The binder in this walk-through, a nanobody, covers a mostly helical patch on a Planctomycetota protein that contains the core domain of the adaptor protein ClpS. One stretch of the patch is largely nonpolar, with methionine, valines and threonine along it. The other mixes alanine, threonine and leucine with charged lysine and glutamate.

The target sequence, which may be just one domain of the protein, is: MSQTIELPTETPARPSQAMPQWAVRLHNDNKNDMVFVVTALVQLVRLPAKDATERTLEAHNHGSAIIFQTHREHAELIQDQLQSKGLSATIEKN

The starting nanobody is: QVQLQESGGGLVQPGGSLRLSCAASGTSSSFIVAGWYRQAPGKERELVASILPLDIKNYAESVEGRFTISRDNVKNTLYLQMNSLKPEDTAMYYCRDILSDSWGQGTQVTVSS

The predicted pose of the binder on its target:
Amino acid sequence: MSQTIELPTETPARPSQAMPQWAVRLHNDNKNDMVFVVTALVQLVRLPAKDATERTLEAHNHGSAIIFQTHREHAELIQDQLQSKGLSATIEKN
Amino acid sequence: QVQLQESGGGLVQPGGSLRLSCAASGTSSSFIVAGWYRQAPGKERELVASILPLDIKNYAESVEGRFTISRDNVKNTLYLQMNSLKPEDTAMYYCRDILSDSWGQGTQVTVSS
Repeated sequence: MSQTIELPTETPARPSQAMPQWAVRLHNDNKNDMVFVVTALVQLVRLPAKDATERTLEAHNHGSAIIFQTHREHAELIQDQLQSKGLSATIEKN
Repeated sequence: QVQLQESGGGLVQPGGSLRLSCAASGTSSSFIVAGWYRQAPGKERELVASILPLDIKNYAESVEGRFTISRDNVKNTLYLQMNSLKPEDTAMYYCRDILSDSWGQGTQVTVSS
């Protein structure tokens, strides 16, 4: 007889569908250099520095980038903080 | 906090070259987001060159094509190669670990005939 044990094929539904998500979008601008933008993402959003750099490059190359996803009130706070530093940030419902 | 020490400044003739070094001591990896700044007498301190993750480098217009920033993560050292130096480059040069907001004490670069 085979020794193979099959794992259950059904996976429980992931809870991500039960929690609405809001995204913070950073828009490219010509007023702030990349160092300033990356530093702001690391310090205010607490992104790892490599991720902050990747999102900043994405915004530069493609016009904008989603930099963080969270609940509405937290997304609004992040938007306000980034805007207070002169960055162009919006929020959107996923 | 990271402690930074610059070296390599000096007196050089126009058209000459200098290589600045900035050694970091203390905790942790340094120079993840880092830069070189300069301040000439009577002027504001200005960013000259910066380096980011993924080896992304940025330069002030006045030095682009002449200066090169680099780092050595093994030696925990930041470098500024300065070529084709001009009298306008005369300043005190400072390294900065930008994320920790740590500054060195500065090294003087003087470009004069």

Every structure and binding effect described here is a model's prediction, and none is an experimental finding. Residues are numbered sequentially along each chain, not by an antibody scheme.

At the start, the binder's CDR2 loop places L52 on target M34, V35 and V38, while its P53, L54 and I56 lie along the target stretch from A49 to L57. In CDR3, binder I98 rests on target V35, and binder L99 on target T39 and V42. Each design is made from the current lead, the best design so far, and is compared with it.

The first design is L54->D/L99->I. Binder L54 packs against target K50 and T53, and binder L99 against target T39 and V42. The pair is predicted to be very damaging. The aspartate forms a salt bridge with target K50 but loses the leucine's packing. The isoleucine keeps only target V42, although binder I98 picks up target T39. An exposed salt bridge competes with water and may be poor payment for lost nonpolar contact, but either substitution could be responsible.

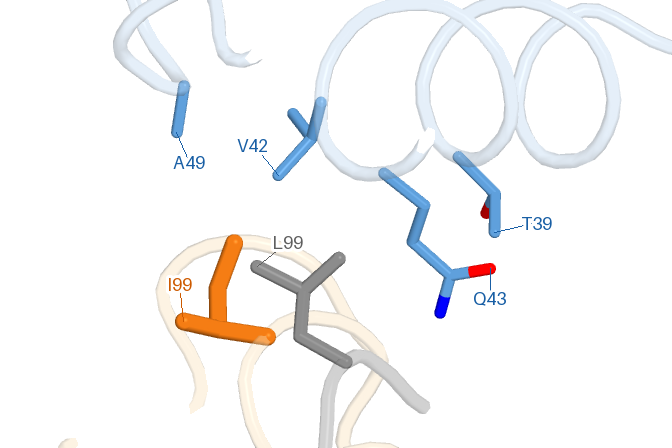
L99->I beside target T39, V42, Q43 and A49, with the old side chain gray, the new one orange and the target's residues blue. In every panel, a dashed line is a polar contact in that particular model; the text follows the consensus of the predictions, so the two can differ.

In I56->V/L99->M, the binder changes the isoleucine that lies on target L57 and the leucine that covers target T39 and V42. This design is inferior by the score. Methionine keeps both of the leucine's partners, but valine only grazes target M34, T53 and L57, and binder L54 slips off target T53. Looser CDR2 packing could be the cost, as could methionine's greater flexibility.

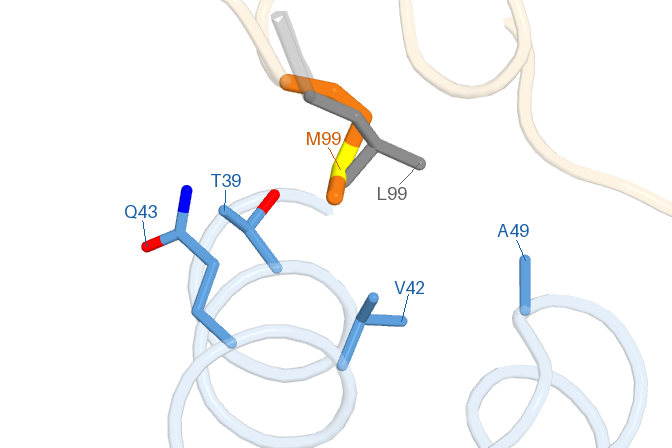
L99->M with target T39, V42, Q43 and A49.

I56->P alters only the binder residue that meets target L57. The result is far less likely to bind, by the model, which cannot place the nanobody with confidence. Proline restricts the backbone and has no amide hydrogen to donate, so it may distort the end of CDR2.

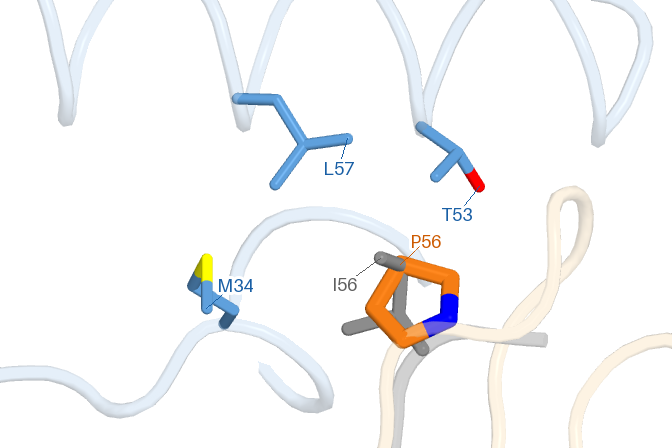
I56->P near target M34, T53 and L57.

V33->I turns to CDR1, where the binder's valine just brushes target V35, V38 and T39. The substitution is expected to help. Isoleucine touches the same residues just as lightly, so the contacts do not explain the gain, though an extra carbon might fill a little space beside this nonpolar surface. The design becomes the current lead and carries I33 forward.

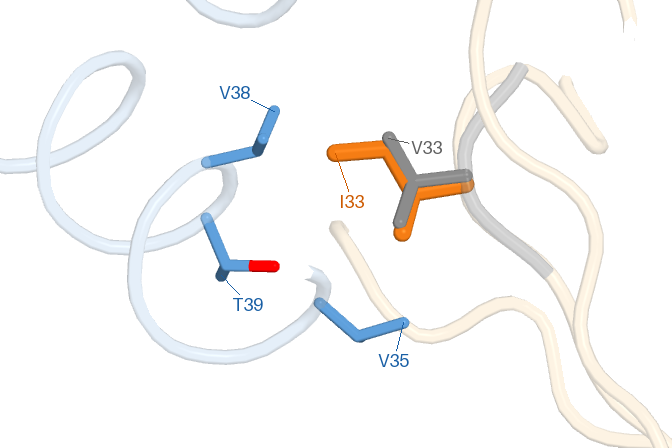
V33->I facing target V35, V38 and T39.

L52->F/P53->V changes neighbours in CDR2. Binder L52 sits on target M34, V35 and V38, and binder P53 on target A49, K50 and T53. Together the substitutions are predicted to diminish binding sharply, and no reliable bound arrangement emerges. Both new residues are nonpolar, so shape is the likelier problem: the phenyl ring may not fit, or the loop may need proline's rigidity.

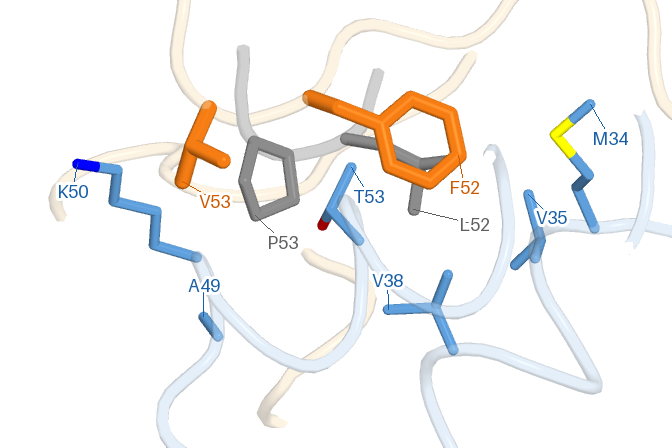
L52->F/P53->V with target M34, V35, V38, A49, K50 and T53.

Next comes L52->H/L54->E. The binder's L52 covers target M34, V35 and V38, and in the current lead its L54 rests on target T53. By the score, this design is far inferior. Histidine packs on target M34 and T53 and hydrogen-bonds to the latter, while the new glutamate packs on target K50 and forms a salt bridge with it. The nanobody shifts, bringing its I33 onto target A49 and its framework residue L47 onto target D33 and V35. These additions apparently fail to make up for what is lost, which includes the leucine's cover of the target valines.

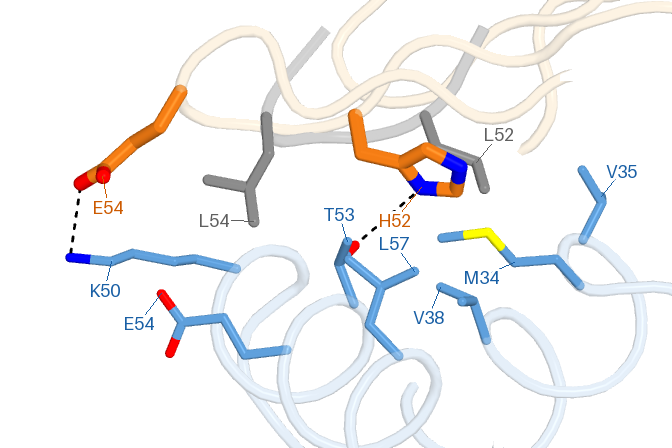
L52->H/L54->E among target M34, V35, V38, K50, T53, E54 and L57.

I56->V now appears alone, shortening the binder side chain that packs on target L57. It is predicted to be tolerated, with about the same standing as the current lead, which is kept. Valine settles on target T53, and binder L54 loses its contact there. The contact with target L57 therefore seems dispensable. This also hints that L99->M causes the loss in the earlier pairing, although that design lacks binder I33.

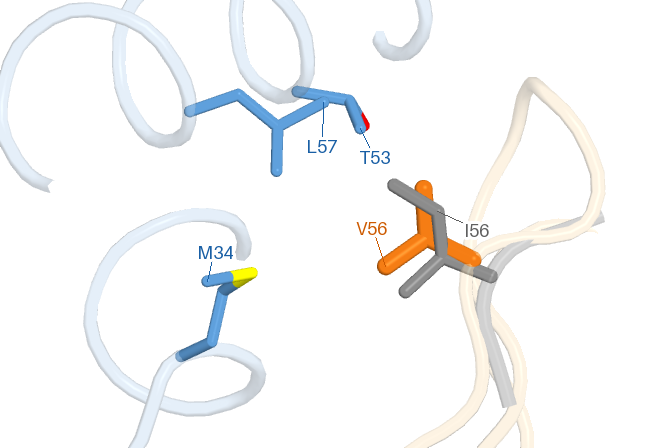
I56->V beside target M34, T53 and L57.

I33->F/I56->M replaces one binder isoleucine that skims target V35, V38 and T39 and another that leans on target L57. The combination is expected to hurt badly. The model finds no convincing placement, leaving no new contacts to read. Both residues lose their branch at the beta carbon, a feature that favors extended backbone, and phenylalanine may also crowd the target helix.

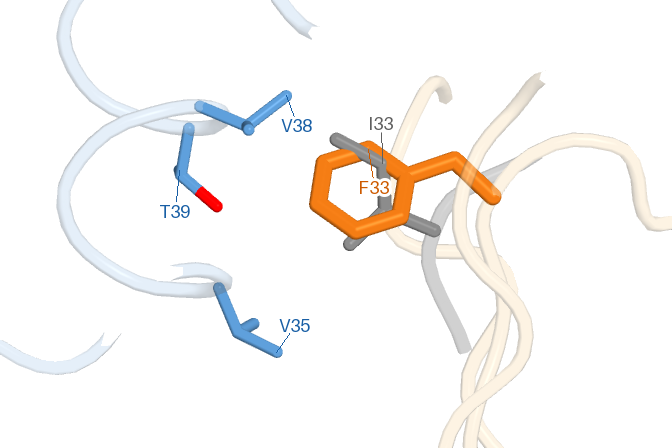
I33->F opposite target V35, V38 and T39.

I32->V/I56->G trims binder I32, which has only a glancing contact with target A49, and removes the side chain that meets target L57. The model rates this design much less likely to bind. Valine still grazes target A49, while glycine makes no lasting contact. Glycine is the stronger suspect because it removes all packing and loosens the backbone, but it is not tested alone.

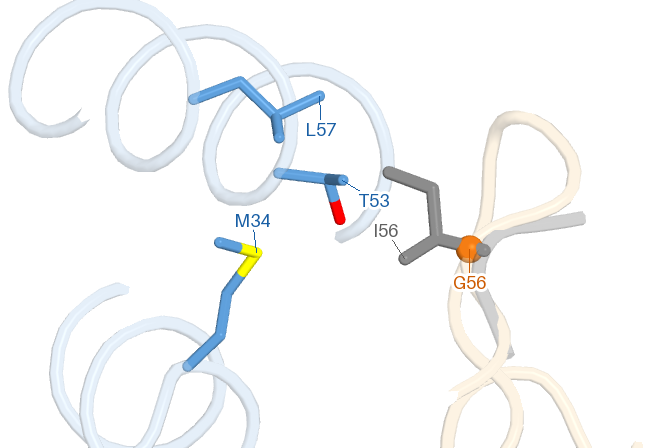
I56->G near target M34, T53 and L57.

L54->G/L99->I acts on both CDR2 and CDR3. Binder L54 lies on target T53, while binder L99 in the current lead packs on target V42 and makes a backbone hydrogen bond to target Q43. A large drop in binding is predicted, and the nanobody's position becomes uncertain. Deleting one leucine side chain and reshaping the other could weaken two separate parts of the interface at once.

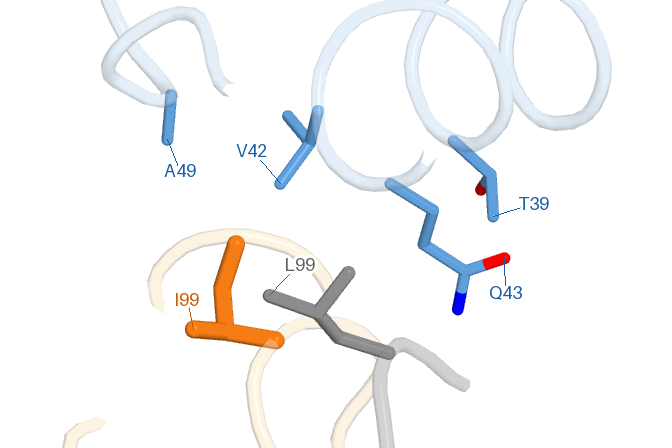
L99->I against target T39, V42, Q43 and A49.

L54->G by itself takes away the binder side chain that rests on target T53. It is predicted to be highly damaging. Glycine holds no stable contact with the target, so lost packing, a more mobile loop or both are plausible causes. This substitution could account for the previous result without any contribution from L99->I.

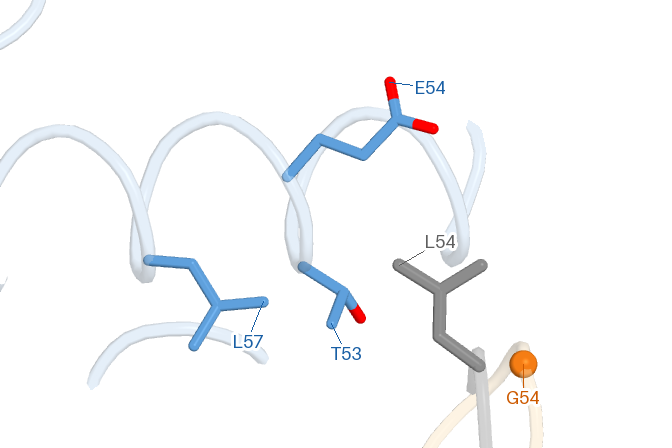
L54->G with target T53, E54 and L57.

I56->T/I98->N puts polar residues in place of the binder isoleucines that touch target L57 and V35, respectively. This design is superior by the score. Threonine lightly touches target M34, T53 and L57, and asparagine still packs on target V35. Elsewhere, binder L47 gains target D33 and binder S50 gains target V35, while binder L54 leaves target T53. A small resettling of the interface may lie behind the gain, which cannot be assigned to either substitution. Threonine, like isoleucine and valine, is beta-branched, and that may be what position 56 needs. Both substitutions pass into the new current lead.

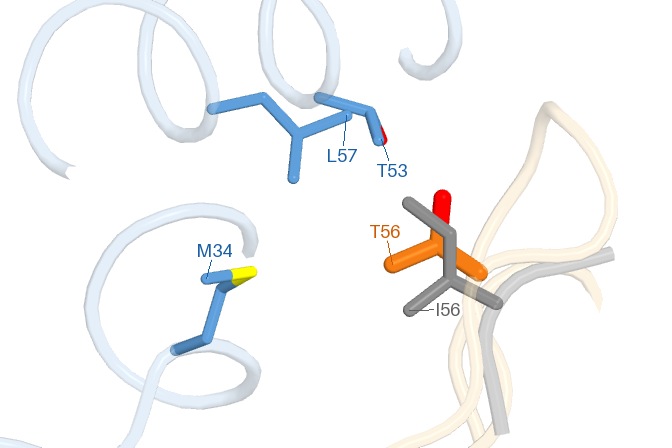
I56->T beside target M34, T53 and L57.

I32->F/I33->V returns to CDR1, where binder I32 grazes target A49 and binder I33 now packs on target V38. The predicted effect is roughly neutral, so the current lead stays. Phenylalanine finds no persistent partner, valine keeps target V38, and binder L99 regains target T39. Position 32 probably adds little directly. The earlier advantage of isoleucine at 33 may depend on its surroundings, or the two changes may offset each other.

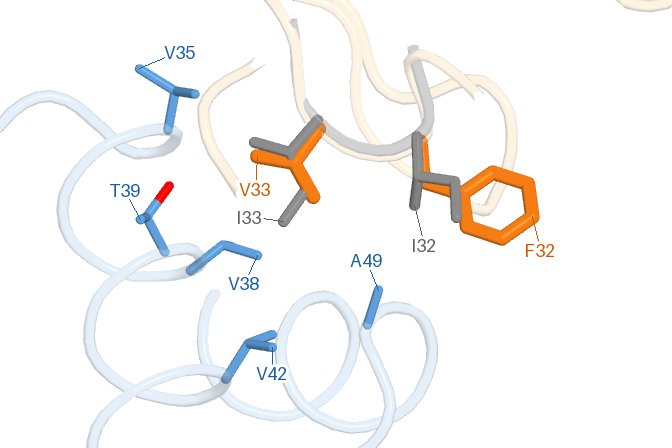
I32->F/I33->V with target V35, V38, T39, V42 and A49.

S50->E/L52->W enlarges binder S50, which touches target V35, and binder L52, which spans target M34, V35 and V38. Binding is predicted to diminish greatly, and the model settles on no dependable complex. Glutamate would bring a charge up against a valine, and tryptophan is much bulkier than leucine. Either could prevent close approach.

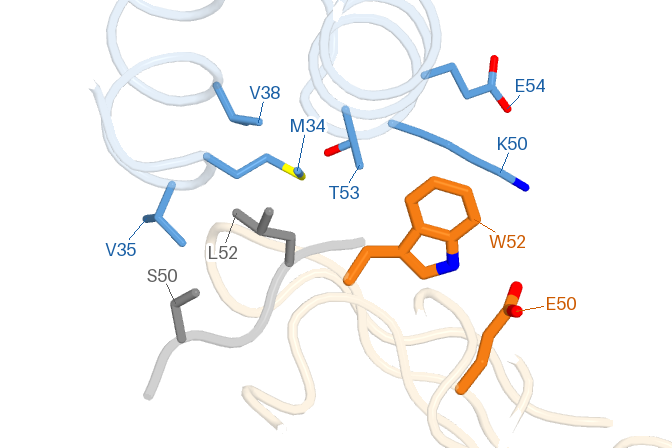
S50->E/L52->W near target M34, V35, V38, K50, T53 and E54.

P53->L swaps the binder proline that nestles against target A49, K50 and T53. The change is expected to hurt a great deal, and it leaves no trustworthy docked structure. Since this substitution stands alone, it shows that being nonpolar is not enough here. Proline's compact ring probably fits the surface and shapes the loop, which would also be consistent with the result for the design containing P53->V.

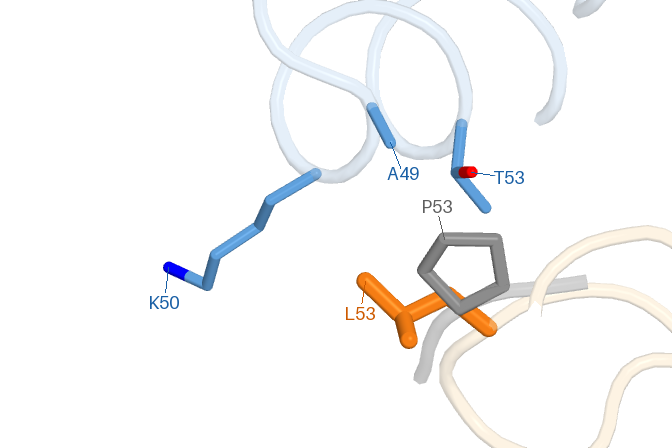
P53->L facing target A49, K50 and T53.

I33->E/S50->T changes the binder residues that contact target V38 and V35, respectively. This pair is far inferior by the score, with no well-defined binding position. Burying a carboxylate against target valines would cost its hydration, and threonine's extra methyl group may be too much for position 50. The two effects cannot be separated.

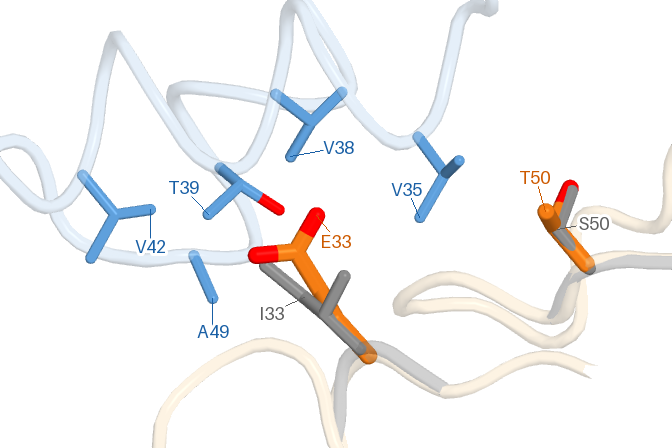
I33->E/S50->T laid onto the earlier design's pose, with target V35, V38, T39, V42 and A49.

L54->R/L99->T again replaces a pair of binder leucines. In the current lead, the first packs on target K50 and E54, and the second on target V42, with its backbone hydrogen-bonded to target Q43. The substitutions are predicted to be severely damaging. Arginine forms a salt bridge with target E54, but threonine keeps no regular contact. Binder N98 moves from target V35 to pack on and hydrogen-bond with target T39, and binder I33 reaches target A49. Once more, new polar bonds seem not to repay the loss of leucine packing.

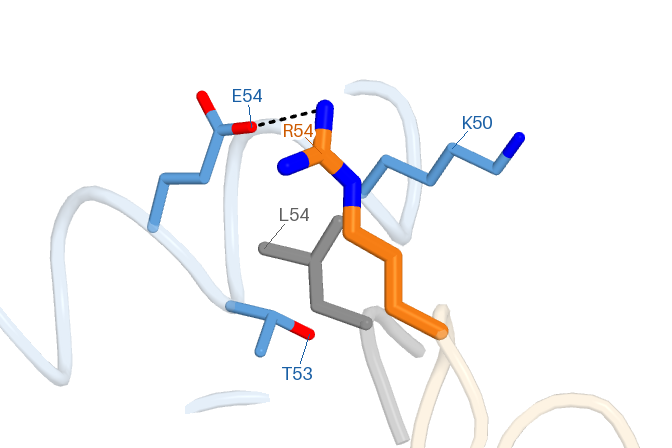
L54->R with target K50, T53 and E54.

S50->G/N98->F shrinks one binder residue and enlarges another, both of which pack on target V35. The pair is predicted to boost binding. Glycine only brushes that valine, while phenylalanine covers both it and target T39. Binder I33 now packs on target V35 and T39 too, and binder L54 recovers target T53. Removing the serine side chain may let the surfaces close while the ring adds nonpolar contact, though neither substitution is tested alone. Both are kept.

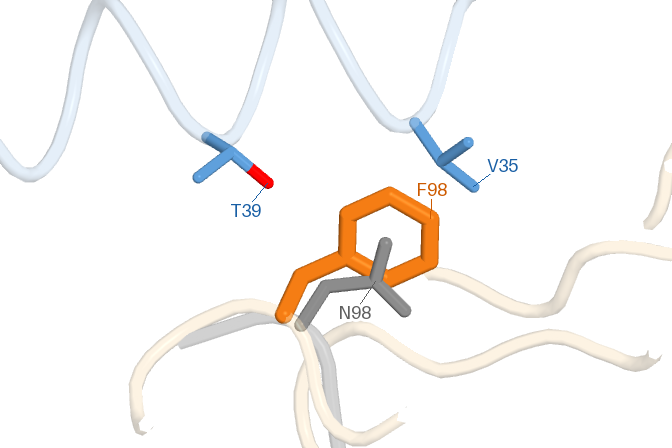
N98->F against target V35 and T39.

That design is the best overall. It differs from the start by V33->I/S50->G/I56->T/I98->F, is far superior to it by the score, and has a confidently predicted interface.

Its sequence is: QVQLQESGGGLVQPGGSLRLSCAASGTSSSFIIAGWYRQAPGKERELVAGILPLDTKNYAESVEGRFTISRDNVKNTLYLQMNSLKPEDTAMYYCRDFLSDSWGQGTQVTVSS

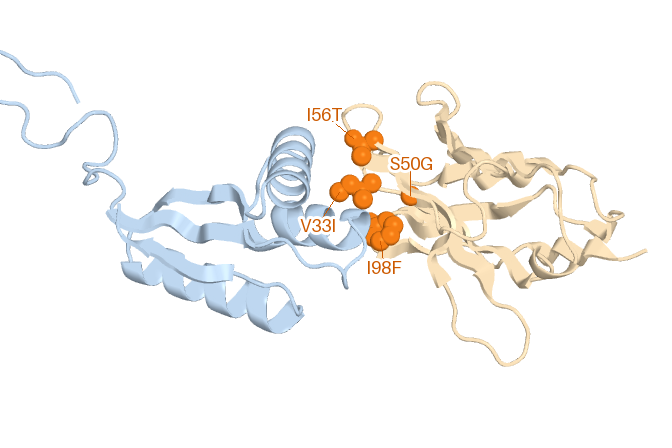
The whole final complex, with the target pale blue, the binder pale orange and the side chains that differ from the start as orange spheres.

For this target, the predictions favor close nonpolar cover of both helical stretches. Binder L52 lies on target M34, V35 and V38, joined by a medium branched side chain at binder 33 and a phenylalanine at binder 98 over target V35 and T39. Binder P53 fits against target A49, K50 and T53, and binder L54 against target K50, T53 and E54, with single substitutions supporting both choices. Leucine remains the preferred residue at binder 99, on target V42 with a backbone hydrogen bond to target Q43, though it is only ever changed in pairs. At the margins, binder L47 meets target D33 and binder N58 meets target M34.

The better-ranked designs keep binder 50 small and binder 56 beta-branched, whether polar or not. The predictions argue against proline at binder 56, glycine at binder 54 and replacing binder P53. With less certainty, because the evidence comes from pairs, they also disfavor rings at binder 52, phenylalanine or glutamate at binder 33, glycine at binder 56, and trading the leucine at binder 54 for a salt bridge to target K50 or E54.